The binding site on this bacterial CopG family transcriptional regulator is mostly helical and crowded with charge. Acidic and basic side chains lie among small nonpolar ones, so a binder has to cover the nonpolar patches while finding partners for the charged groups it takes out of water. The binder here is a nanobody (VHH). All structures and outcomes are computed, with effects on binding judged from predicted complexes rather than measured.

Target sequence: MPEAEKITINMNVVDLGKVDLLVEEGFYSNRTDFIRTAIRNQLNRHDDEVRTSMSRRELAIGVISYDRAELEWHAEAGERLNIALTGLLSIASDVSPELARQTIQSIKIVGVFRASKAVKDALADRTH

Starting nanobody: EVQLVESGGGLVQAGGSLRLSCVASGITIENNWMAWYRQPPGNERDWVATIKDDRAYYADSVKGRFTVSRDNAKNTLYLQMNSLEPEDTATYYCWDDDYKIWGQGTLVTVSS

Modelled complex:
């Protein structure tokens, strides 16, 4: 799995009990298998709504990662990035807050933004 | 004339301590994103620490050993370096990210 993010949710105990019965009967490998499948099915049900919303907001789908070398390349080119994404944006721990401020002009993210606290704080004024 | 001038570098034994100073003239650093970088001999300049207001940030390699601070009355940025190791040997530079200026650097040599 190229990129994954841990989430924690409180769920109704009766619902969890039903999930556990399905796992015990062999319909799913574990709770995680059930949950991922349920989320995927519900997203498929809303595929048209999601696609329309992303098109209106000019959001791409995916996983984008930047490390120090990539951002230094953009800095040397005098280029600033405007990032618009549904999914995961990851900035590696080798990126300084100043390099991030130099190379990233704006962030619009629906999903997960993974970066050091230093980088998140340095980009807070341009993250939407 | 706008400039940043670092001082306090020198030769120190491993496990020792040094305090670097960066005095700003021609600008006020009080509200600025200020940083320390270092350039080991024959290598690229690497980020060490950043300070904004009362918040400080550190590269993983120096966390717990280095402390960045600022004295606004003296218009001076500091780097307290403790538990120094030979790998900390470098020329240390002060950077003002708001004005985009570098200091001239101060050499720190950590001997084993």
């Amino acid at each position: 799995m190229p990129e994954a993010e841990k989430i924690t949710i409180n769920m109704n105990v009766v619902d969890l009990g039903k999930v556990d019965l399905l796992v015990e009967e062999g319909f799913y490998s574990n709770r995680t298998d059930f949950i991922r499948t349920a989320i995927r099915n519900q997203l498929n049900r809303h595929d048209d709504e999601v696609r329309t919303s992303m098109s209106r907001r000019e959001l791409a789908i995916g996983v984008i990662s930047y490390d120090r070398a990539e951002l230094e390349w953009h800095a040397e080119a005098g280029e600033r990035l405007n990032i618009a994404l549904t999914g995961l944006l990851s900035i590696a721990s080798d990126v300084s807050p100043e390099l991030a401020r130099q190379t990233i002009q704006s962030i619009k993210i629906v999903g997960v933004f993974r970066a050091s606290k230093a980088v998140k704080d340095a980009l807070a004024d341009r993250t939407h | 004339e706008v400039q940043l001038v670092e001082s306090g570098g020198g030769l120190v034994q491993a496990g020792g301590s040094l305090r670097l100073s960066c005095v700003a003239s021609g600008i006020t650093i009080e509200n600025n994103w200020m940083a320390w970088y270092r350039q080991p001999p024959g290598n690229e300049r690497d980020w060490v620490a950043t300070i904004k207001d009362d918040r400080a940030y550190y590269a993983d390699s120096v966390k717990g050993r280095f402390t960045v601070s600022r004295d606004n009355a003296k218009n001076t940025l500091y780097l307290q370096m403790n538990s120094l190791e030979p790998e900390d040997t470098a020329t240390y530079y002060c950077w003002d990210d708001d004005y985009k200026i570098w200091g001239q650097g101060t050499l720190v040599t950590v001997s084993s």

Residues are numbered sequentially along each chain, not by an antibody scheme. Each candidate is an edited copy of the parent, the best design up to that point, and is ranked against it.

## Candidate 1: position 57

Tyr57Asp ranks far worse than the starting design. In the parent, this CDR2 tyrosine lies against the target's Lys117, Ala118 and Asp121 and hydrogen bonds to Asp121. With aspartate, the nanobody cannot be placed reliably on the target. The edit removes a broad ring and would bring a negative charge toward Asp121, and either could explain the result.

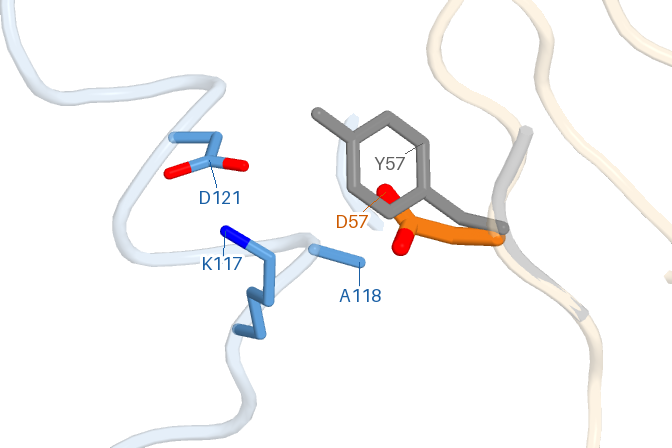
Tyr57Asp laid onto the parent's pose, with the old side chain gray, the new one orange and the target's Lys117, Ala118 and Asp121 blue. Dashes in these pictures mark polar contacts in a single prediction; the description keeps to bonds found in a majority of the models.

## Candidate 2: position 99

With Tyr99Asn the design ranks better, and it becomes the parent. Neither the tyrosine nor the asparagine at this CDR3 position keeps a consistent contact with the target, so the contacts leave the gain unexplained. An indirect effect on the loop's shape is possible.

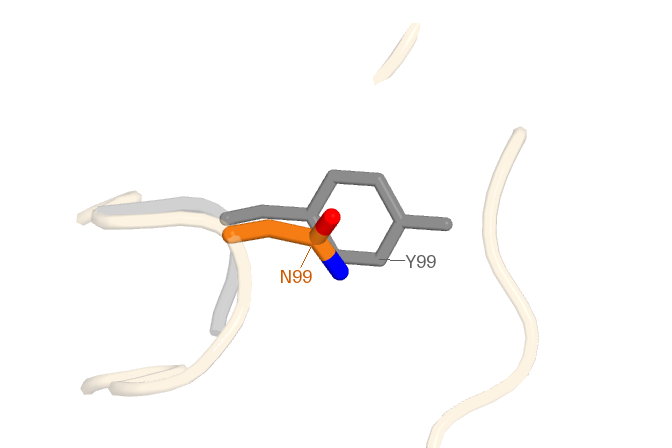
Tyr99Asn, with no target residue near enough to draw.

## Candidate 3: position 57

Tyr57Ala ranks far worse and is dropped. Alanine has neither the ring that covers the target's Lys117, Ala118 and Asp121 nor the hydroxyl for hydrogen bonding, and the predicted complex becomes uncertain. Since alanine is neutral, charge repulsion cannot be the whole explanation at this position. Loss of the tyrosine itself is the likelier common cause.

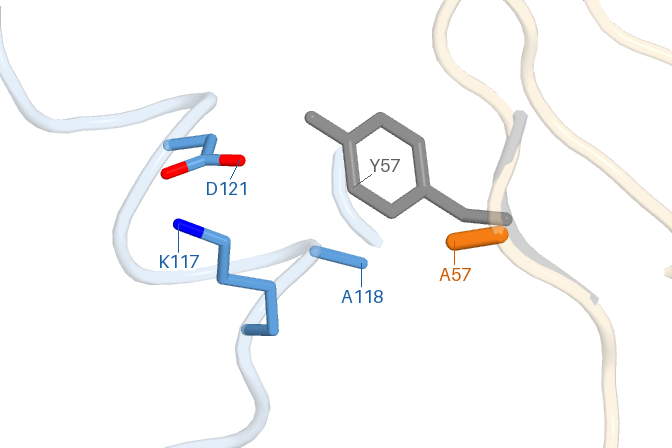
Tyr57Ala overlaid on the parent's pose beside the target's Lys117, Ala118 and Asp121.

## Candidate 4: position 98

The Asp98Gln candidate ranks worse than the parent. By this stage the binder's Asp98, in CDR3, forms a salt bridge with the target's Arg101, whereas glutamine only grazes that arginine. A neutral amide cannot offer the attraction of a carboxylate, which probably accounts for the drop. Asp98 stays.

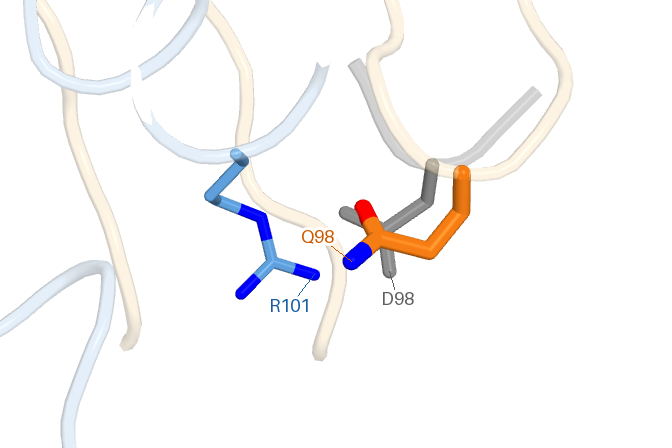
Asp98Gln next to the target's Arg101.

## Candidate 5: positions 57, 97 and 98

Tyr57Arg + Asp97Val + Asp98Glu ranks far worse, and none of the edits is kept. In the parent, Tyr57 covers the target's helix around Asp121, while the binder's Asp97 rests against the target's Glu98 and joins Asp98 in pairing with the target's Arg101. The candidate has no dependable binding arrangement. Arginine could in principle pair with Asp121, and glutamate keeps its charge, but the ring and one carboxylate are gone. The loss cannot be assigned to any single edit.

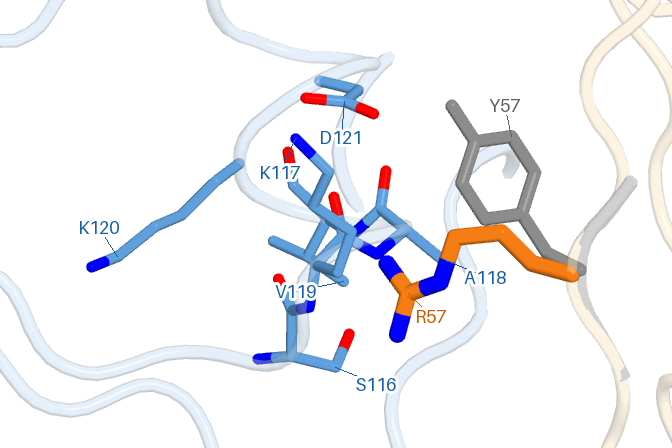
Tyr57Arg laid onto the parent's pose, with the target's residues from Ser116 to Asp121.

## Candidate 6: position 95

Trp95Phe ranks better and is carried forward. Like the tryptophan, the new CDR3 phenylalanine sits against the target's Glu98, and the binder's framework Tyr37 now presses against that glutamate too. The smaller side chain may leave room for neighbouring residues to close around Glu98.

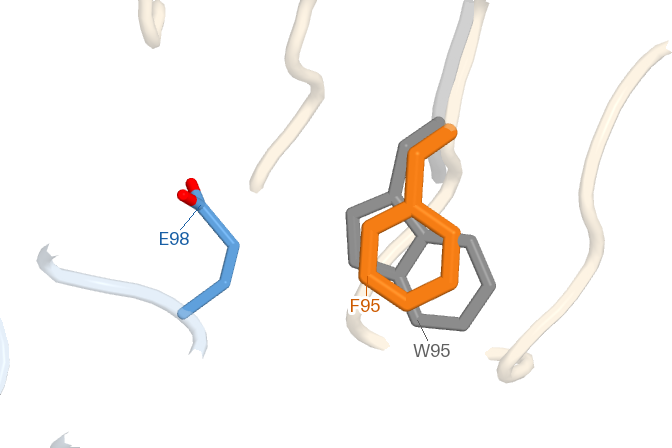
Trp95Phe beside the target's Glu98.

## Candidate 7: position 35

After Ala35Asn, the design ranks far worse. The parent's CDR1 alanine touches the target's Glu98, and with asparagine the prediction no longer settles on a credible complex. An amide can hydrogen bond to glutamate, but it needs more space than a methyl group. That space is probably lacking, because the binder's Tyr37, Thr50 and Phe95 also surround Glu98. The alanine stays.

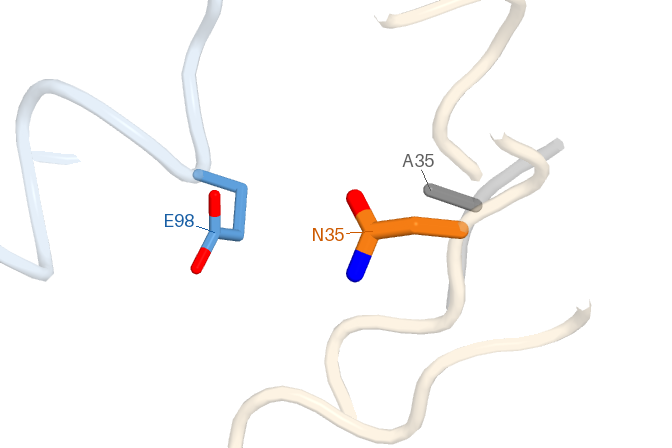
Ala35Asn and the target's Glu98.

## Candidate 8: position 33

Trp33Gln ranks far worse, so the parent stands. This CDR1 tryptophan spreads across the target's Arg101, Asp121 and Ala122, bridging two helical segments. With glutamine, the nanobody's placement is unreliable. A flat indole suits both an arginine side chain and a small nonpolar residue, and a narrow, flexible amide presumably cannot cover the same surface.

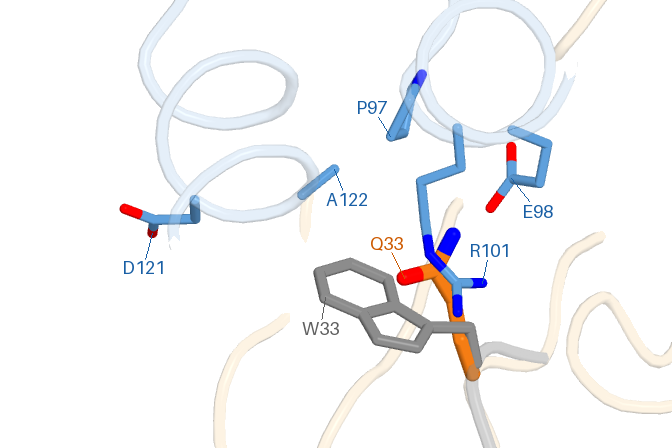
Trp33Gln overlaid on the parent's pose, with the target's Pro97, Glu98, Arg101, Asp121 and Ala122.

## Candidate 9: position 97

The edit Asp97Asn ranks far worse and is discarded. The binder's aspartate lies against the target's Glu98 and forms a salt bridge with Arg101, while the asparagine version yields no trustworthy complex. The two side chains are almost the same size and shape, which points to the negative charge as the important feature.

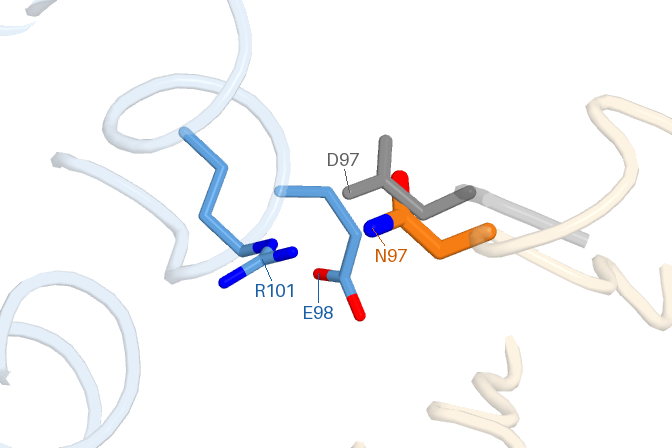
Asp97Asn near the target's Glu98 and Arg101.

## Candidate 10: position 55

Arg55Thr ranks better, giving a new parent. The CDR2 arginine forms a salt bridge with the target's Asp121, whereas threonine makes no lasting contact with the target. The contacts therefore do not account for the improvement. Pairing a long, flexible side chain costs mobility and hydration, so this bridge may contribute little, particularly as the binder's Tyr57 already hydrogen bonds to Asp121.

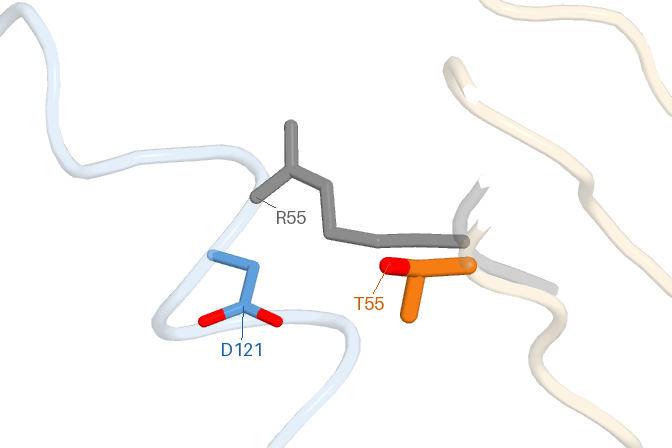
Arg55Thr beside the target's Asp121.

## Candidate 11: positions 50, 57 and 95

Together, Thr50Val + Tyr57Val + Phe95Gly rank far worse and are set aside. The parent's CDR2 Thr50 touches the target's Pro97 and hydrogen bonds to Glu98, Phe95 also meets Glu98, and Tyr57 covers the patch from Lys117 to Asp121. The edits strip away the threonine hydroxyl and both rings, and no convincing complex remains. Earlier results suggest that losing Tyr57 could be enough, so this says little about the other two edits.

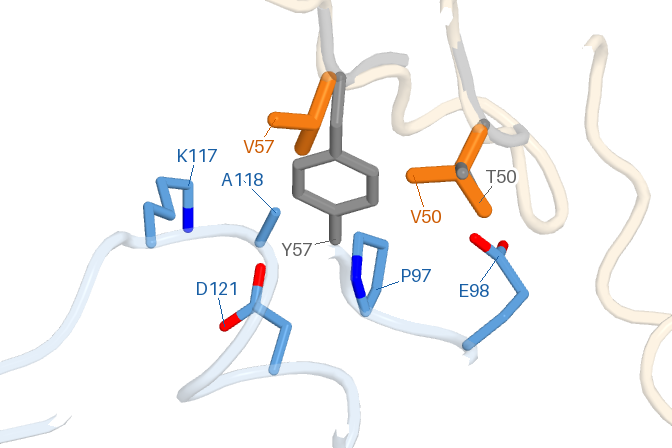
Tyr57Val and Thr50Val laid onto the parent's pose, with the target's Pro97, Glu98, Lys117, Ala118 and Asp121.

## Candidate 12: position 30

Glu30Ser ranks about level with the parent, which is retained. Neither residue at this CDR1 position engages the target consistently. That fits a position outside the interface, where removing a charge makes little difference.

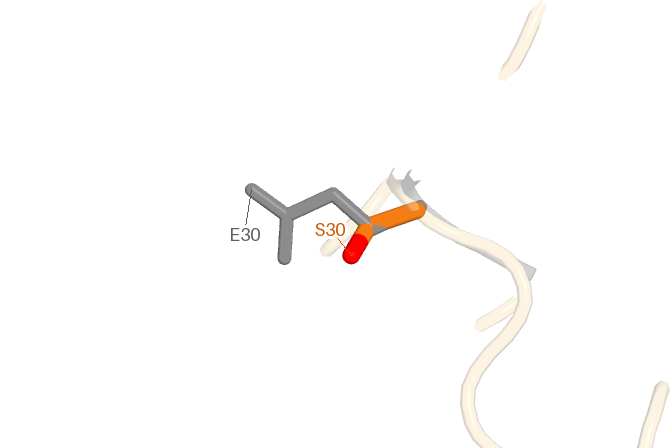
Glu30Ser, with no target residue close enough to show.

## Candidate 13: positions 28, 30 and 95

Thr28Asn + Glu30Ser + Phe95Met ranks better, and all three edits pass into the new parent. CDR1 positions 28 and 30 have no stable contact with the target before or after. Methionine at 95 only brushes the target's Glu98, where phenylalanine rested against it. A flexible side chain might ease crowding there, but the contacts offer no clear reason for the gain. Glu30Ser made little difference alone and the other edits are not tested separately, so the credit belongs to the combination.

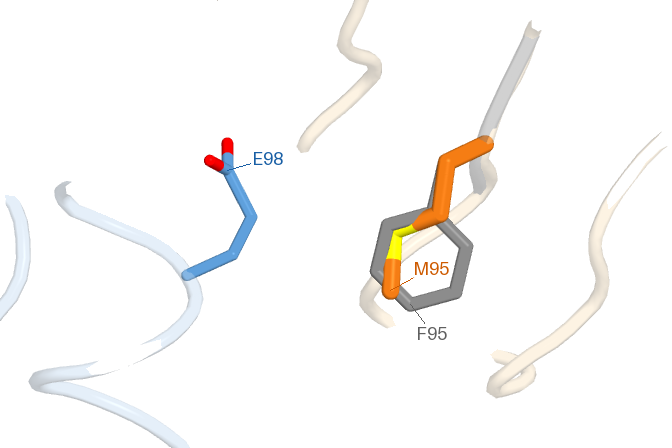
Phe95Met next to the target's Glu98.

## Candidate 14: position 97

Tried on this parent, Asp97Asn again ranks far worse. This time the modelled contacts show what changes: asparagine still lies against the target's Glu98, but the salt bridge to Arg101 is gone. The binder's Trp47 picks up a hydrogen bond to Glu98, which evidently does not compensate. This supports the inference that position 97 needs its charge, and aspartate stays.

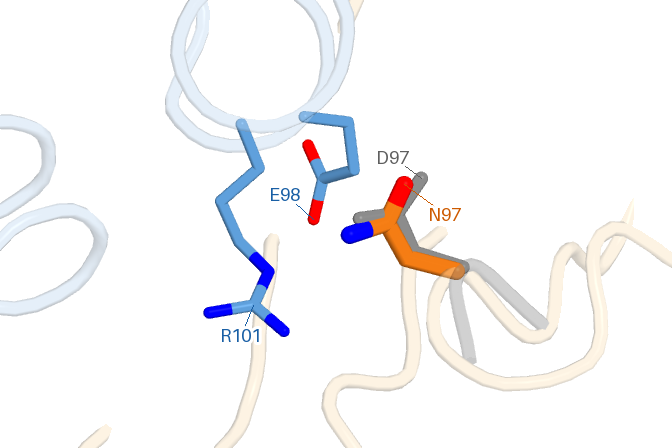
Asp97Asn with the target's Glu98 and Arg101.

## Candidate 15: position 97

Asp97Glu ranks worse and is not kept. Glutamate preserves the salt bridge with the target's Arg101 and the contact with Glu98, and also leans against the arginine. Around the target's Glu98, the binder's Met95 gains close contact while Tyr37 loses it. Keeping the charge seems to limit the damage compared with asparagine, but the extra methylene may disturb the local fit.

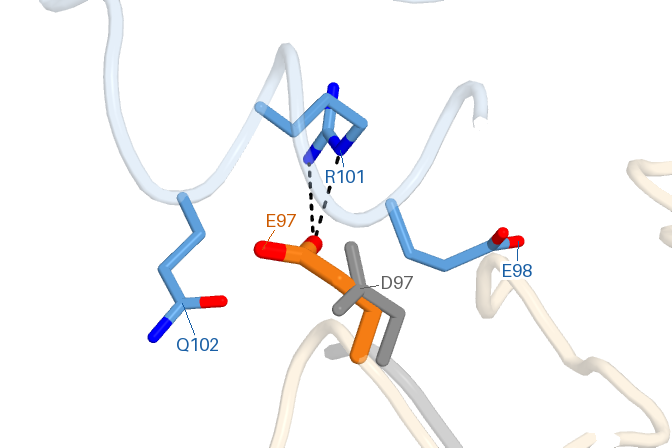
Asp97Glu among the target's Glu98, Arg101 and Gln102.

## Candidate 16: position 98

Asp98Gln ranks worse on this parent as well and is dropped. The binder's glutamine now hydrogen bonds to the target's Arg101 in place of the aspartate's salt bridge, and Trp47 gains a hydrogen bond to the target's Glu98. Whether it grazes the arginine or bonds to it, the amide appears to be a poorer partner than a carboxylate.

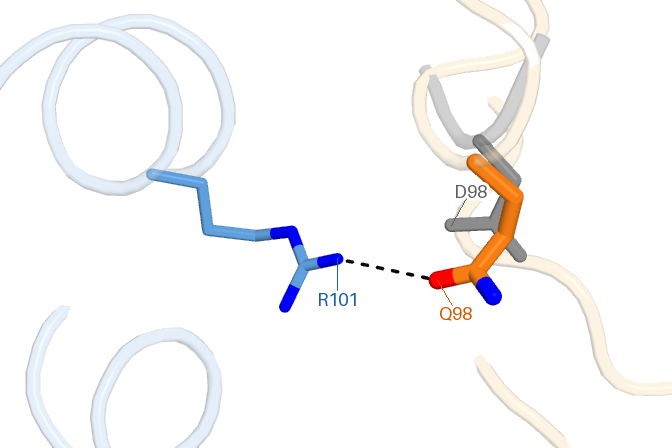
Asp98Gln beside the target's Arg101.

## The resulting design

The best design overall is candidate 13, which differs from the start by Thr28Asn + Glu30Ser + Arg55Thr + Trp95Met + Tyr99Asn. It ranks far better than the starting nanobody, and its interface is predicted with confidence.

Final sequence: EVQLVESGGGLVQAGGSLRLSCVASGINISNNWMAWYRQPPGNERDWVATIKDDTAYYADSVKGRFTVSRDNAKNTLYLQMNSLEPEDTATYYCMDDDNKIWGQGTLVTVSS

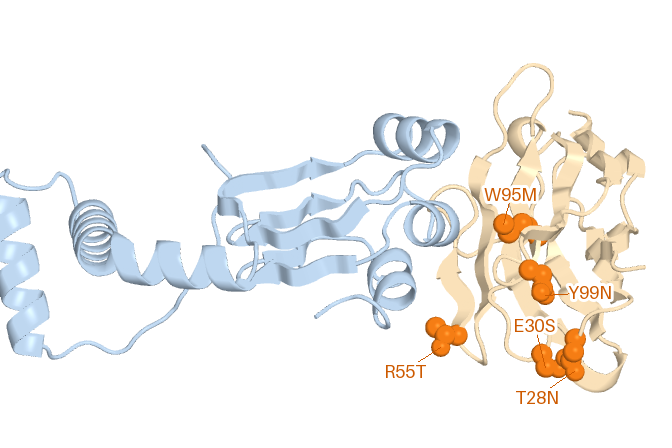
The whole final complex, with the target pale blue, the binder pale orange and the side chains that differ from the start as orange spheres.

## What this target wants from a binder

The predictions favor large aromatic residues over the target's helices: Trp33 across Arg101, Asp121 and Ala122, and Tyr57 along Lys117, Ala118 and Asp121, with a hydrogen bond to Asp121. They also favor aspartates at binder positions 97 and 98, both paired with the target's Arg101.

Around the target's Glu98, they favor a small alanine at binder position 35 and something less bulky than tryptophan at 95, either phenylalanine or, in the combination tested, methionine. The binder's Tyr37 and Thr50 supply hydrogen bonds to that glutamate. The framework also contributes, with Trp47 against the target's Ser96 and Pro97, and Glu44, Asp46 and the Arg45 backbone engaging the target's Arg68, although Glu44 sits near the like-charged Glu72. None of these supporting residues is tested on its own.

The changes to avoid, by these predictions, are replacing the rings at binder positions 33 and 57, crowding position 35, neutralizing either aspartate and lengthening Asp97. Positions 28, 30, 55 and 99 accept small polar residues, and a salt bridge from position 55 is not needed for a favorable predicted interface.